Client: The target is BetU, a secondary glycine betaine transporter from Enterobacterales, or possibly one domain of it: MRRDLTKRESLSMATIAPTAARNPIPWQRRLRNIAYLPKRSLVKRFMDDVIQPAMTLVQEELNKQGTISHISDTVEDRIRLEVDLGNELNFIYEVRLRGYSSPTFALAAMDNNEQQTEQHRYYRAEVYLKEGGQNYDVMGWNQEQLINDILDQYEKHLHFLHLVR

The starting design is a 75-residue minibinder: SPALEVARKLLSGESPSASDLVDWLREELRKKGYSEEEVEDAAMDAMMIVYGSDPDASVEEIVEDLRDVLELVEQ

A model of the two together, with the target as the first chain:
Amino acid sequence: MRRDLTKRESLSMATIAPTAARNPIPWQRRLRNIAYLPKRSLVKRFMDDVIQPAMTLVQEELNKQGTISHISDTVEDRIRLEVDLGNELNFIYEVRLRGYSSPTFALAAMDNNEQQTEQHRYYRAEVYLKEGGQNYDVMGWNQEQLINDILDQYEKHLHFLHLVR
Amino acid sequence: SPALEVARKLLSGESPSASDLVDWLREELRKKGYSEEEVEDAAMDAMMIVYGSDPDASVEEIVEDLRDVLELVEQ
Repeated sequence: MRRDLTKRESLSMATIAPTAARNPIPWQRRLRNIAYLPKRSLVKRFMDDVIQPAMTLVQEELNKQGTISHISDTVEDRIRLEVDLGNELNFIYEVRLRGYSSPTFALAAMDNNEQQTEQHRYYRAEVYLKEGGQNYDVMGWNQEQLINDILDQYEKHLHFLHLVR
Repeated sequence: SPALEVARKLLSGESPSASDLVDWLREELRKKGYSEEEVEDAAMDAMMIVYGSDPDASVEEIVEDLRDVLELVEQ
């Protein structure tokens, strides 16, 4: 017998919290998410489905409003939005597909061929901010979330330019 | 199951829309009162199932993999 609803179901309906979920998320799903190491193809599809279109929308709106901007995606594993501001202080927003090595204990079966290259790496989609030096993972974001982050970073960049006048 | 039918419809398009499915899932779980952490955990799970699926996987196979996440909408 696997799942058991709480014995508290006999409580009066007045004690049922309107914000509480009736069926908690199974711990098996949380374990899967904690242990899951994204493969390159998954991250690439996310970049193609969310990152590229979000940057394109921003670039098109900038051009429509008269600001020159360019998307560079000819470098493998990178999509970069660059906004021309008429000097060397261009705004740059870049998402990189980055690979990481799996822990050594997970590599014990690496004597086999191709398993050493793809099976034992994981990947993330990370925003690179040149001045900040911090990377942050954007996996799972939707286009609106990414657009808002681009705008937040662009606004910060413009505020910096105003301060150095 | 109505949630499985929504997922089947959203994934059956010419360009399967994992982003639309994940956004729909977020909204429905928020209506159910799940916390934002719980919503994002489920959304991540759904995204990984769709984007991590075999390129040859049928919509029905992907929807079946999504079943336990989609059932959260119907509870």

How does it sit?

Consultant: Every structure and outcome here is a computed prediction, not a laboratory measurement. The binder leans mainly on helix 3. Its M47 rests against target F46 and G140, M48 against target N33, Y36 and L42, and Y51 against target L42, R45, F46 and D49. Its D45 forms salt bridges with target R29 and R32. From helix 2, D23 hydrogen-bonds to target N142, and R26 to the backbone of target G140.

Client: What does D68->W do in the binder's helix 4, where the aspartate has no steady target contact?

Consultant: The variant is far inferior by the score and has no reliable pose. The contacts do not explain why. The starting design remains the incumbent, the best so far and the base for further edits.

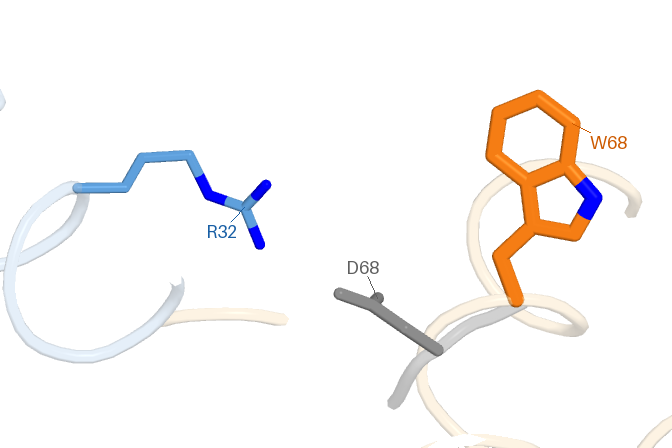
D68->W near target R32, overlaid on the earlier pose, with the old side chain gray, the new one orange and target residues blue. Here and below, any dashes link polar atoms that lie close in one sampled model; some don't hold up in repeat predictions, and the text doesn't count them.

Client: And D45->E? The aspartate pairs with target R29 and R32 and touches N33.

Consultant: The predicted effect is positive, making this the incumbent. Glutamate keeps both salt bridges and adds a hydrogen bond to target N33, though binder D41 and M48 lose their contacts with that residue. The extra methylene probably gives the same charge a better reach.

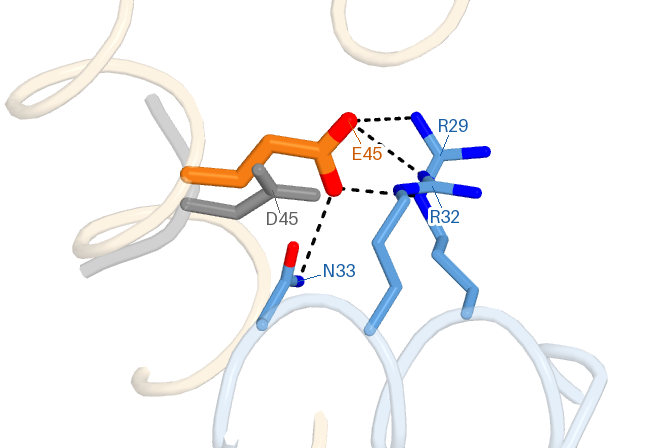
D45->E beside target R29, R32 and N33.

Client: What about E45->I with M47->E? E45 holds those polar contacts, while M47 now lies against target M139.

Consultant: Together they are far inferior by the score, with no dependable placement. One edit removes an acid facing arginines, and the other puts charge at a largely nonpolar site. Either could be responsible.

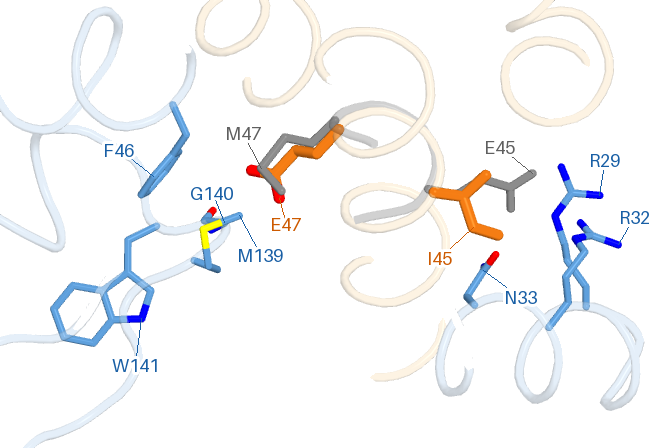
E45->I and M47->E on the earlier pose, near target R29, R32, N33, F46 and M139.

Client: Take D23->A with G33->S. D23 bonds to target N142, and the backbone of loop residue G33 bonds to target R22.

Consultant: The predicted effect is strongly negative, and the pose is uncertain. Alanine cannot make the side-chain hydrogen bond, and serine may restrict a loop shaped by glycine, but their effects cannot be separated.

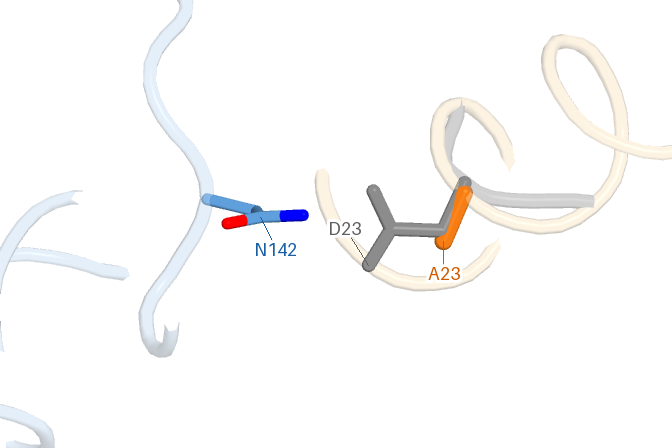
D23->A on the earlier pose, beside target N142.

Client: How does M47->F fare, replacing the methionine against target M139?

Consultant: It is far superior by the score and joins E45 in the incumbent. The ring nestles against target L42, F46, M139 and G140, while binder S53 gains a hydrogen bond to target R45. A broad, rigid aromatic group probably fills this hydrophobic patch better than a flexible chain.

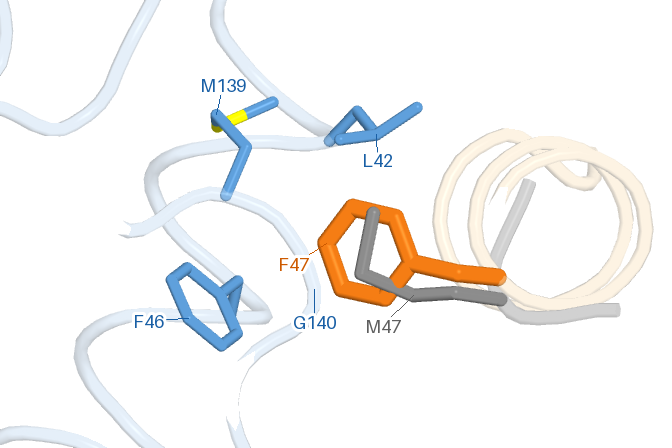
M47->F among target L42, F46, M139 and G140.

Client: Next door, M48 touches target Y36, P38 and L42. What happens with M48->R?

Consultant: A large negative effect is predicted. Arginine hydrogen-bonds to target N33 and still meets Y36, but leaves P38 and L42. The binder shifts, and its Y34 and E38 stop packing against target I25. The contacts gained apparently cannot repay the lost nonpolar packing.

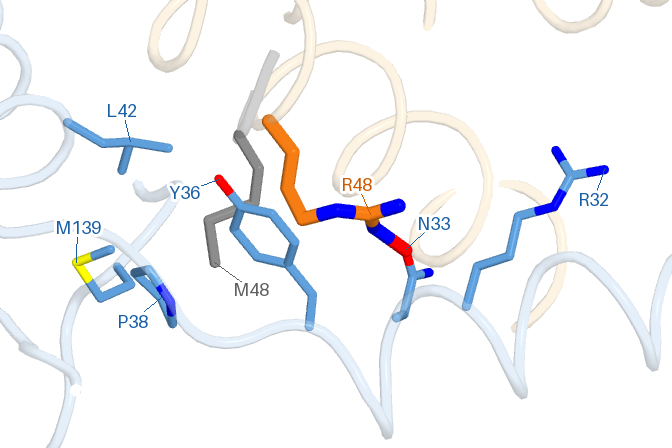
M48->R with target N33, Y36, P38 and L42.

Client: What of L4->I in helix 1? The leucine makes no lasting contact with the target.

Consultant: The predicted effect is roughly neutral, so the incumbent keeps L4. Isoleucine makes no lasting contact either, as seems reasonable for a conservative swap away from the interface.

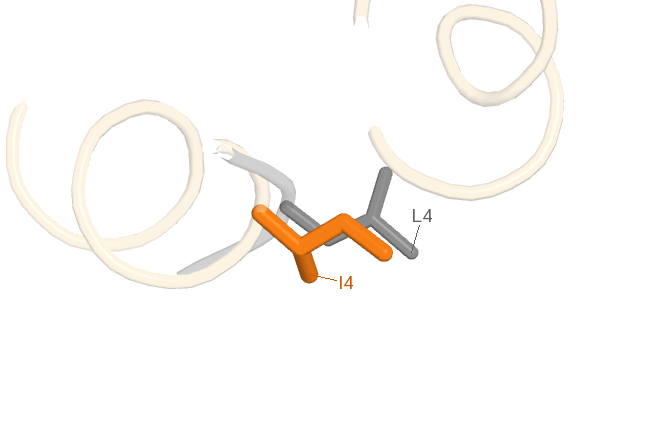
L4->I, with no target residue near enough to draw.

Client: And R26->E, where the arginine bonds to the backbone of target G140?

Consultant: By the score it is far inferior, and no trustworthy pose emerges. Arginine can donate a hydrogen bond to a backbone carbonyl. Glutamate is shorter and cannot, which may account for the loss.

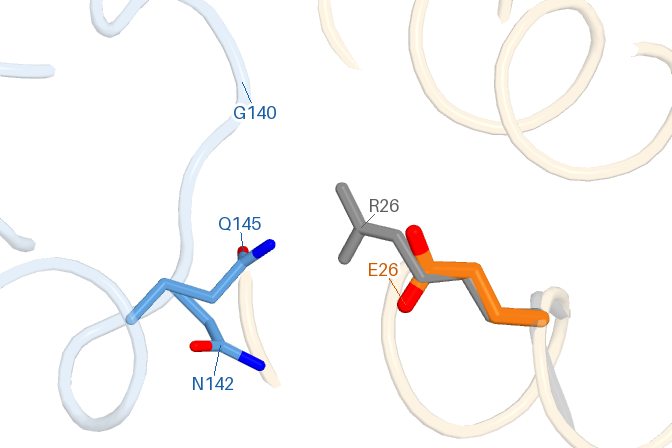
R26->E on the earlier pose, near target G140, N142 and Q145.

Client: Loop residue Y34 rests on target R22 and I25. What does Y34->R do?

Consultant: It comes out about level by the score and is not kept. Arginine finds no steady partner, and the binder shifts, trading some contacts made by its E38 and E45 for new ones from D41 and M44. Those changes may offset each other.

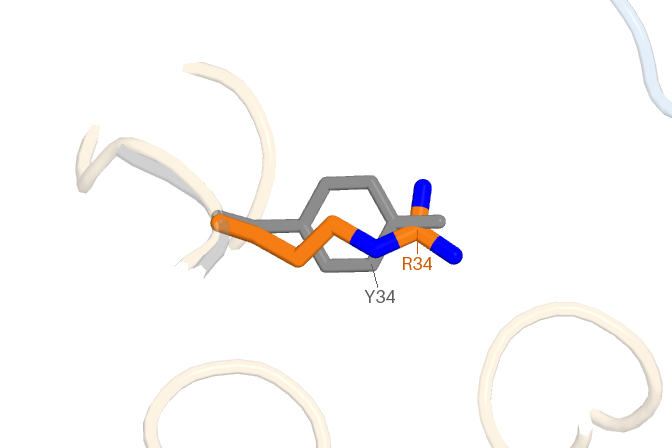
Y34->R, with the old binder overlaid on the new pose and no target residue near enough to draw.

Client: Consider P16->E in a loop with A18->P in helix 2. Both old residues only graze target D49.

Consultant: This variant is superior by the score, and both edits enter the incumbent. E16 grazes target D49, and P18 grazes target R45 and D49, so contacts explain little. Proline might steady the start of the helix, but neither edit can be credited alone.

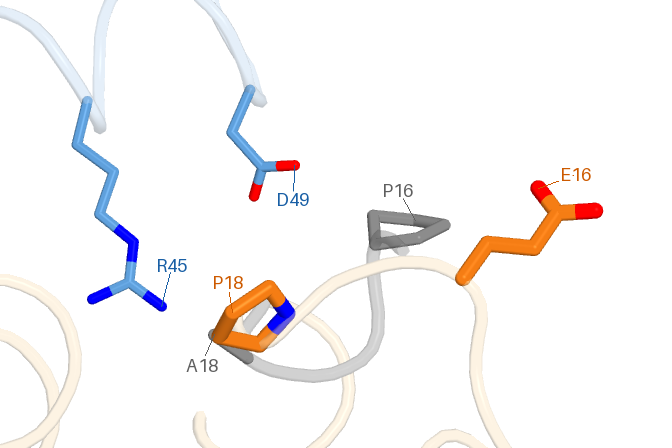
P16->E and A18->P near target R45 and D49, with the old binder overlaid on the new pose.

Client: What about R26->V? The arginine still bonds to the backbone of target G140.

Consultant: The predicted effect is strongly negative, leaving the placement unresolved. Uncharged valine fails as glutamate does, suggesting that what matters is arginine's reach and hydrogen-bond donation, beyond merely avoiding an acid.

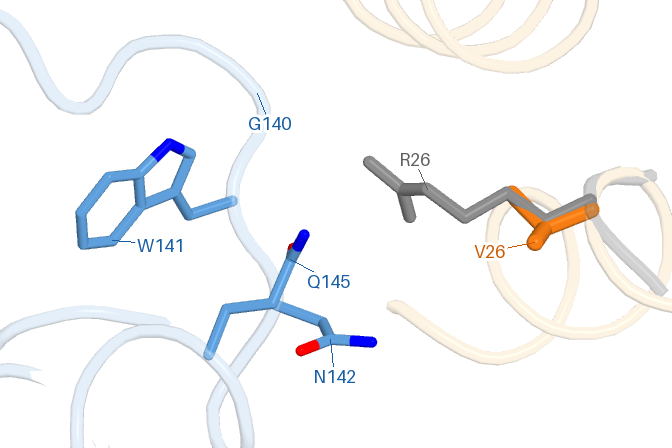
R26->V on the earlier pose, near target G140, W141, N142 and Q145.

Client: How about E40->R with E45->R? E40 brushes target Q145, while E45 pairs with target R29 and bonds to N33.

Consultant: The pair is far inferior by the score. The pose moves, binder R40 has no steady contact, and the binder's new R45 sits close to target R29 and R32. Repulsion replacing a salt bridge is a likely cause, although that edit is not isolated.

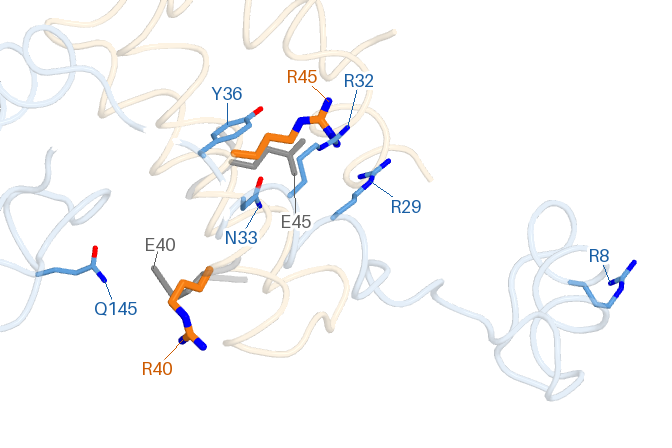
E40->R and E45->R with target R29, R32, N33 and Q145.

Client: In this incumbent, D68 touches target S12, and its backbone bonds to target R29. What does D68->W do here?

Consultant: Its predicted effect is negative. Tryptophan only skims target R29 and R32, keeping neither earlier contact. Since it also loses where D68 has no steady partner, bulk or the loss of negative charge may matter more than those particular contacts.

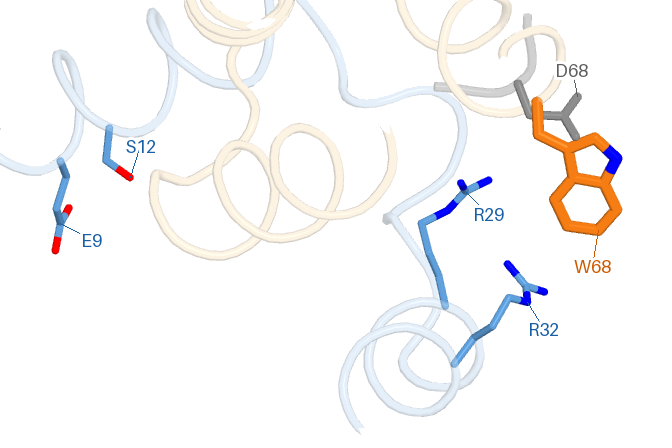
D68->W near target E9, S12, R29 and R32.

Client: And D23->L, at the aspartate that touches and hydrogen-bonds to target N142?

Consultant: That is inferior by the score. Leucine still touches target N142 but cannot bond to it, and the binder shifts so that its S19 and D20 engage that residue. Along with the alanine-containing variant, this suggests the position favors a polar partner for the asparagine.

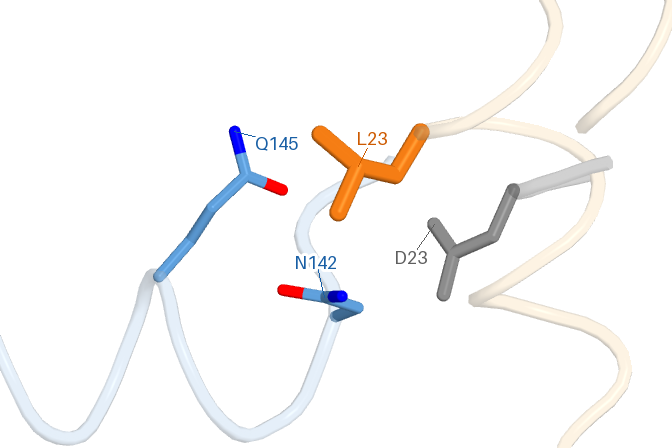
D23->L beside target N142 and Q145.

Client: What happens with F47->M? The ring contacts target L42, F46, M139 and G140.

Consultant: The predicted effect is large and negative. Methionine reaches target L42, M139 and G140 but misses F46, and a new backbone hydrogen bond from binder Y51 to target R45 does not compensate. This reversal supports the idea that aromatic packing against target F46 matters.

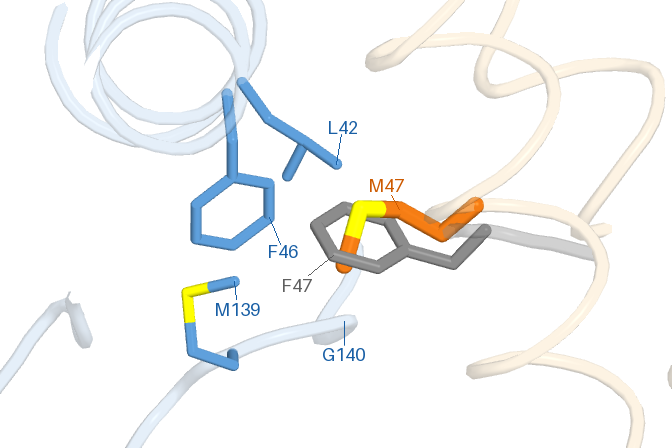
F47->M among target L42, F46, M139 and G140.

Client: M44, in helix 3, leans on target M139. How does M44->D fare?

Consultant: It is far inferior by the score, with no convincing pose. A short, charged side chain probably loses the packing between methionines and is costly to shield from water.

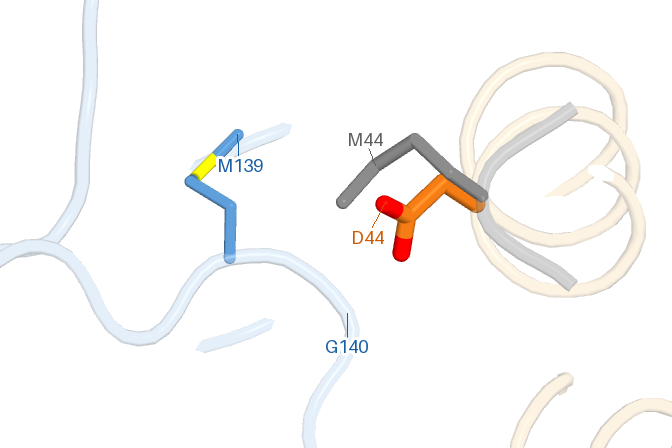
M44->D on the earlier pose, near target M139 and G140.

Client: What about G52->I with Q75->I? G52, in helix 3, lightly touches target Y36 and L42, and the terminal Q75 brushes target A21.

Consultant: Their joint predicted effect is strongly negative, and the binder cannot be placed reliably. Isoleucine may crowd the target where glycine leaves room, though the terminal edit could also contribute.

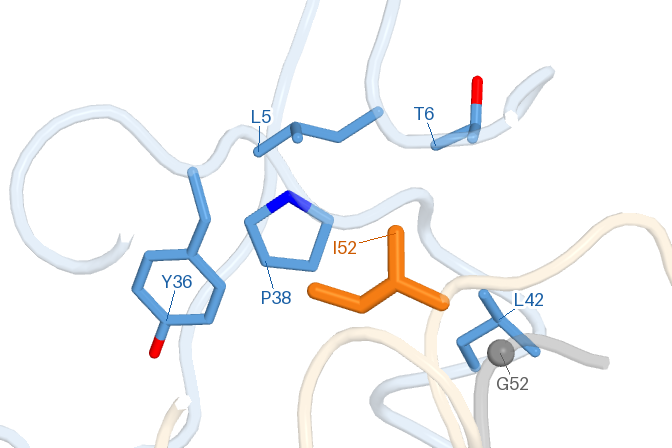
G52->I on the earlier pose, near target Y36, P38 and L42.

Client: And Y51->L? The tyrosine lies against target L42, R45, F46 and D49, and hydrogen-bonds to that aspartate.

Consultant: By the score, the variant is far inferior, and its pose is unsettled. Leucine is hydrophobic but lacks both the ring and the hydroxyl, and either loss could matter.

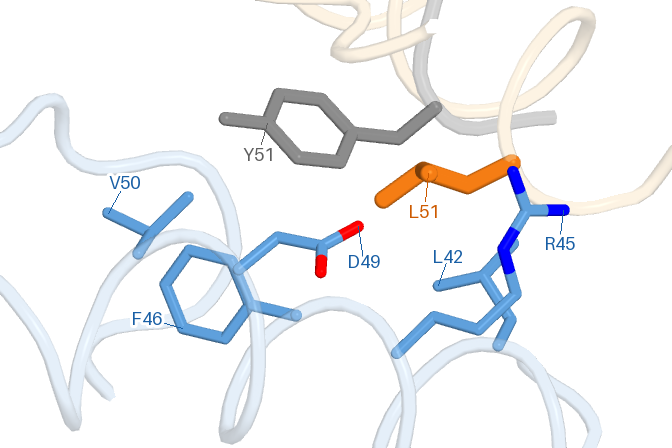
Y51->L on the earlier pose, among target L42, R45, F46 and D49.

Client: Which design is best overall?

Consultant: The incumbent carrying D45->E, M47->F, P16->E and A18->P. It is far superior to the start by the score, and its interface is predicted with confidence.

Its sequence is: SPALEVARKLLSGESESPSDLVDWLREELRKKGYSEEEVEDAAMEAFMIVYGSDPDASVEEIVEDLRDVLELVEQ

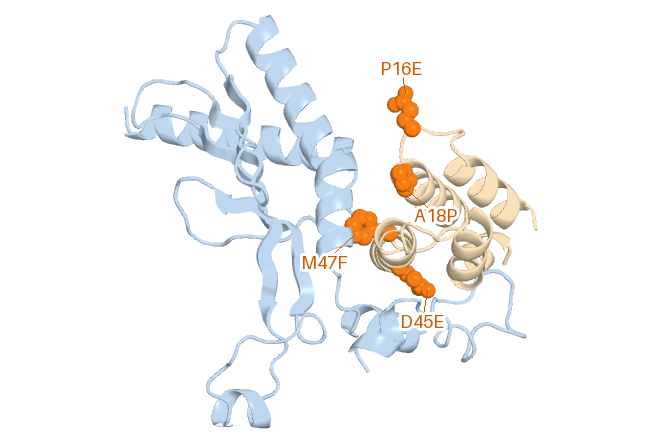
The whole final complex, with the target pale blue, the binder pale orange and side chains that differ from the start as orange spheres.

Client: So what does this target want from a binder?

Consultant: The predictions favor a nonpolar face on helix 3: M44 against target M139, an aromatic F47 reaching target F46, M48 against target Y36, P38 and L42, and Y51 both packing and bonding to target D49. Beside that face, they favor an acid at binder position 45, with glutamate reaching target R29 and N33. On helix 2, they favor polar D23 for target N142 and the long donor R26 for the backbone of target G140. Binder E16 and P18 help as a pair, for unclear reasons.

For predicted binding, avoid charge at binder positions 44 and 48, giving up the rings at 47 and 51, removing the helix 2 hydrogen bonds, and tryptophan at 68. Arginine or isoleucine at 45, an acid at 47 and bulk at 52 also look unfavorable, though that evidence comes only from paired edits. Binder positions 4 and 34 tolerate the replacements tried, without gain.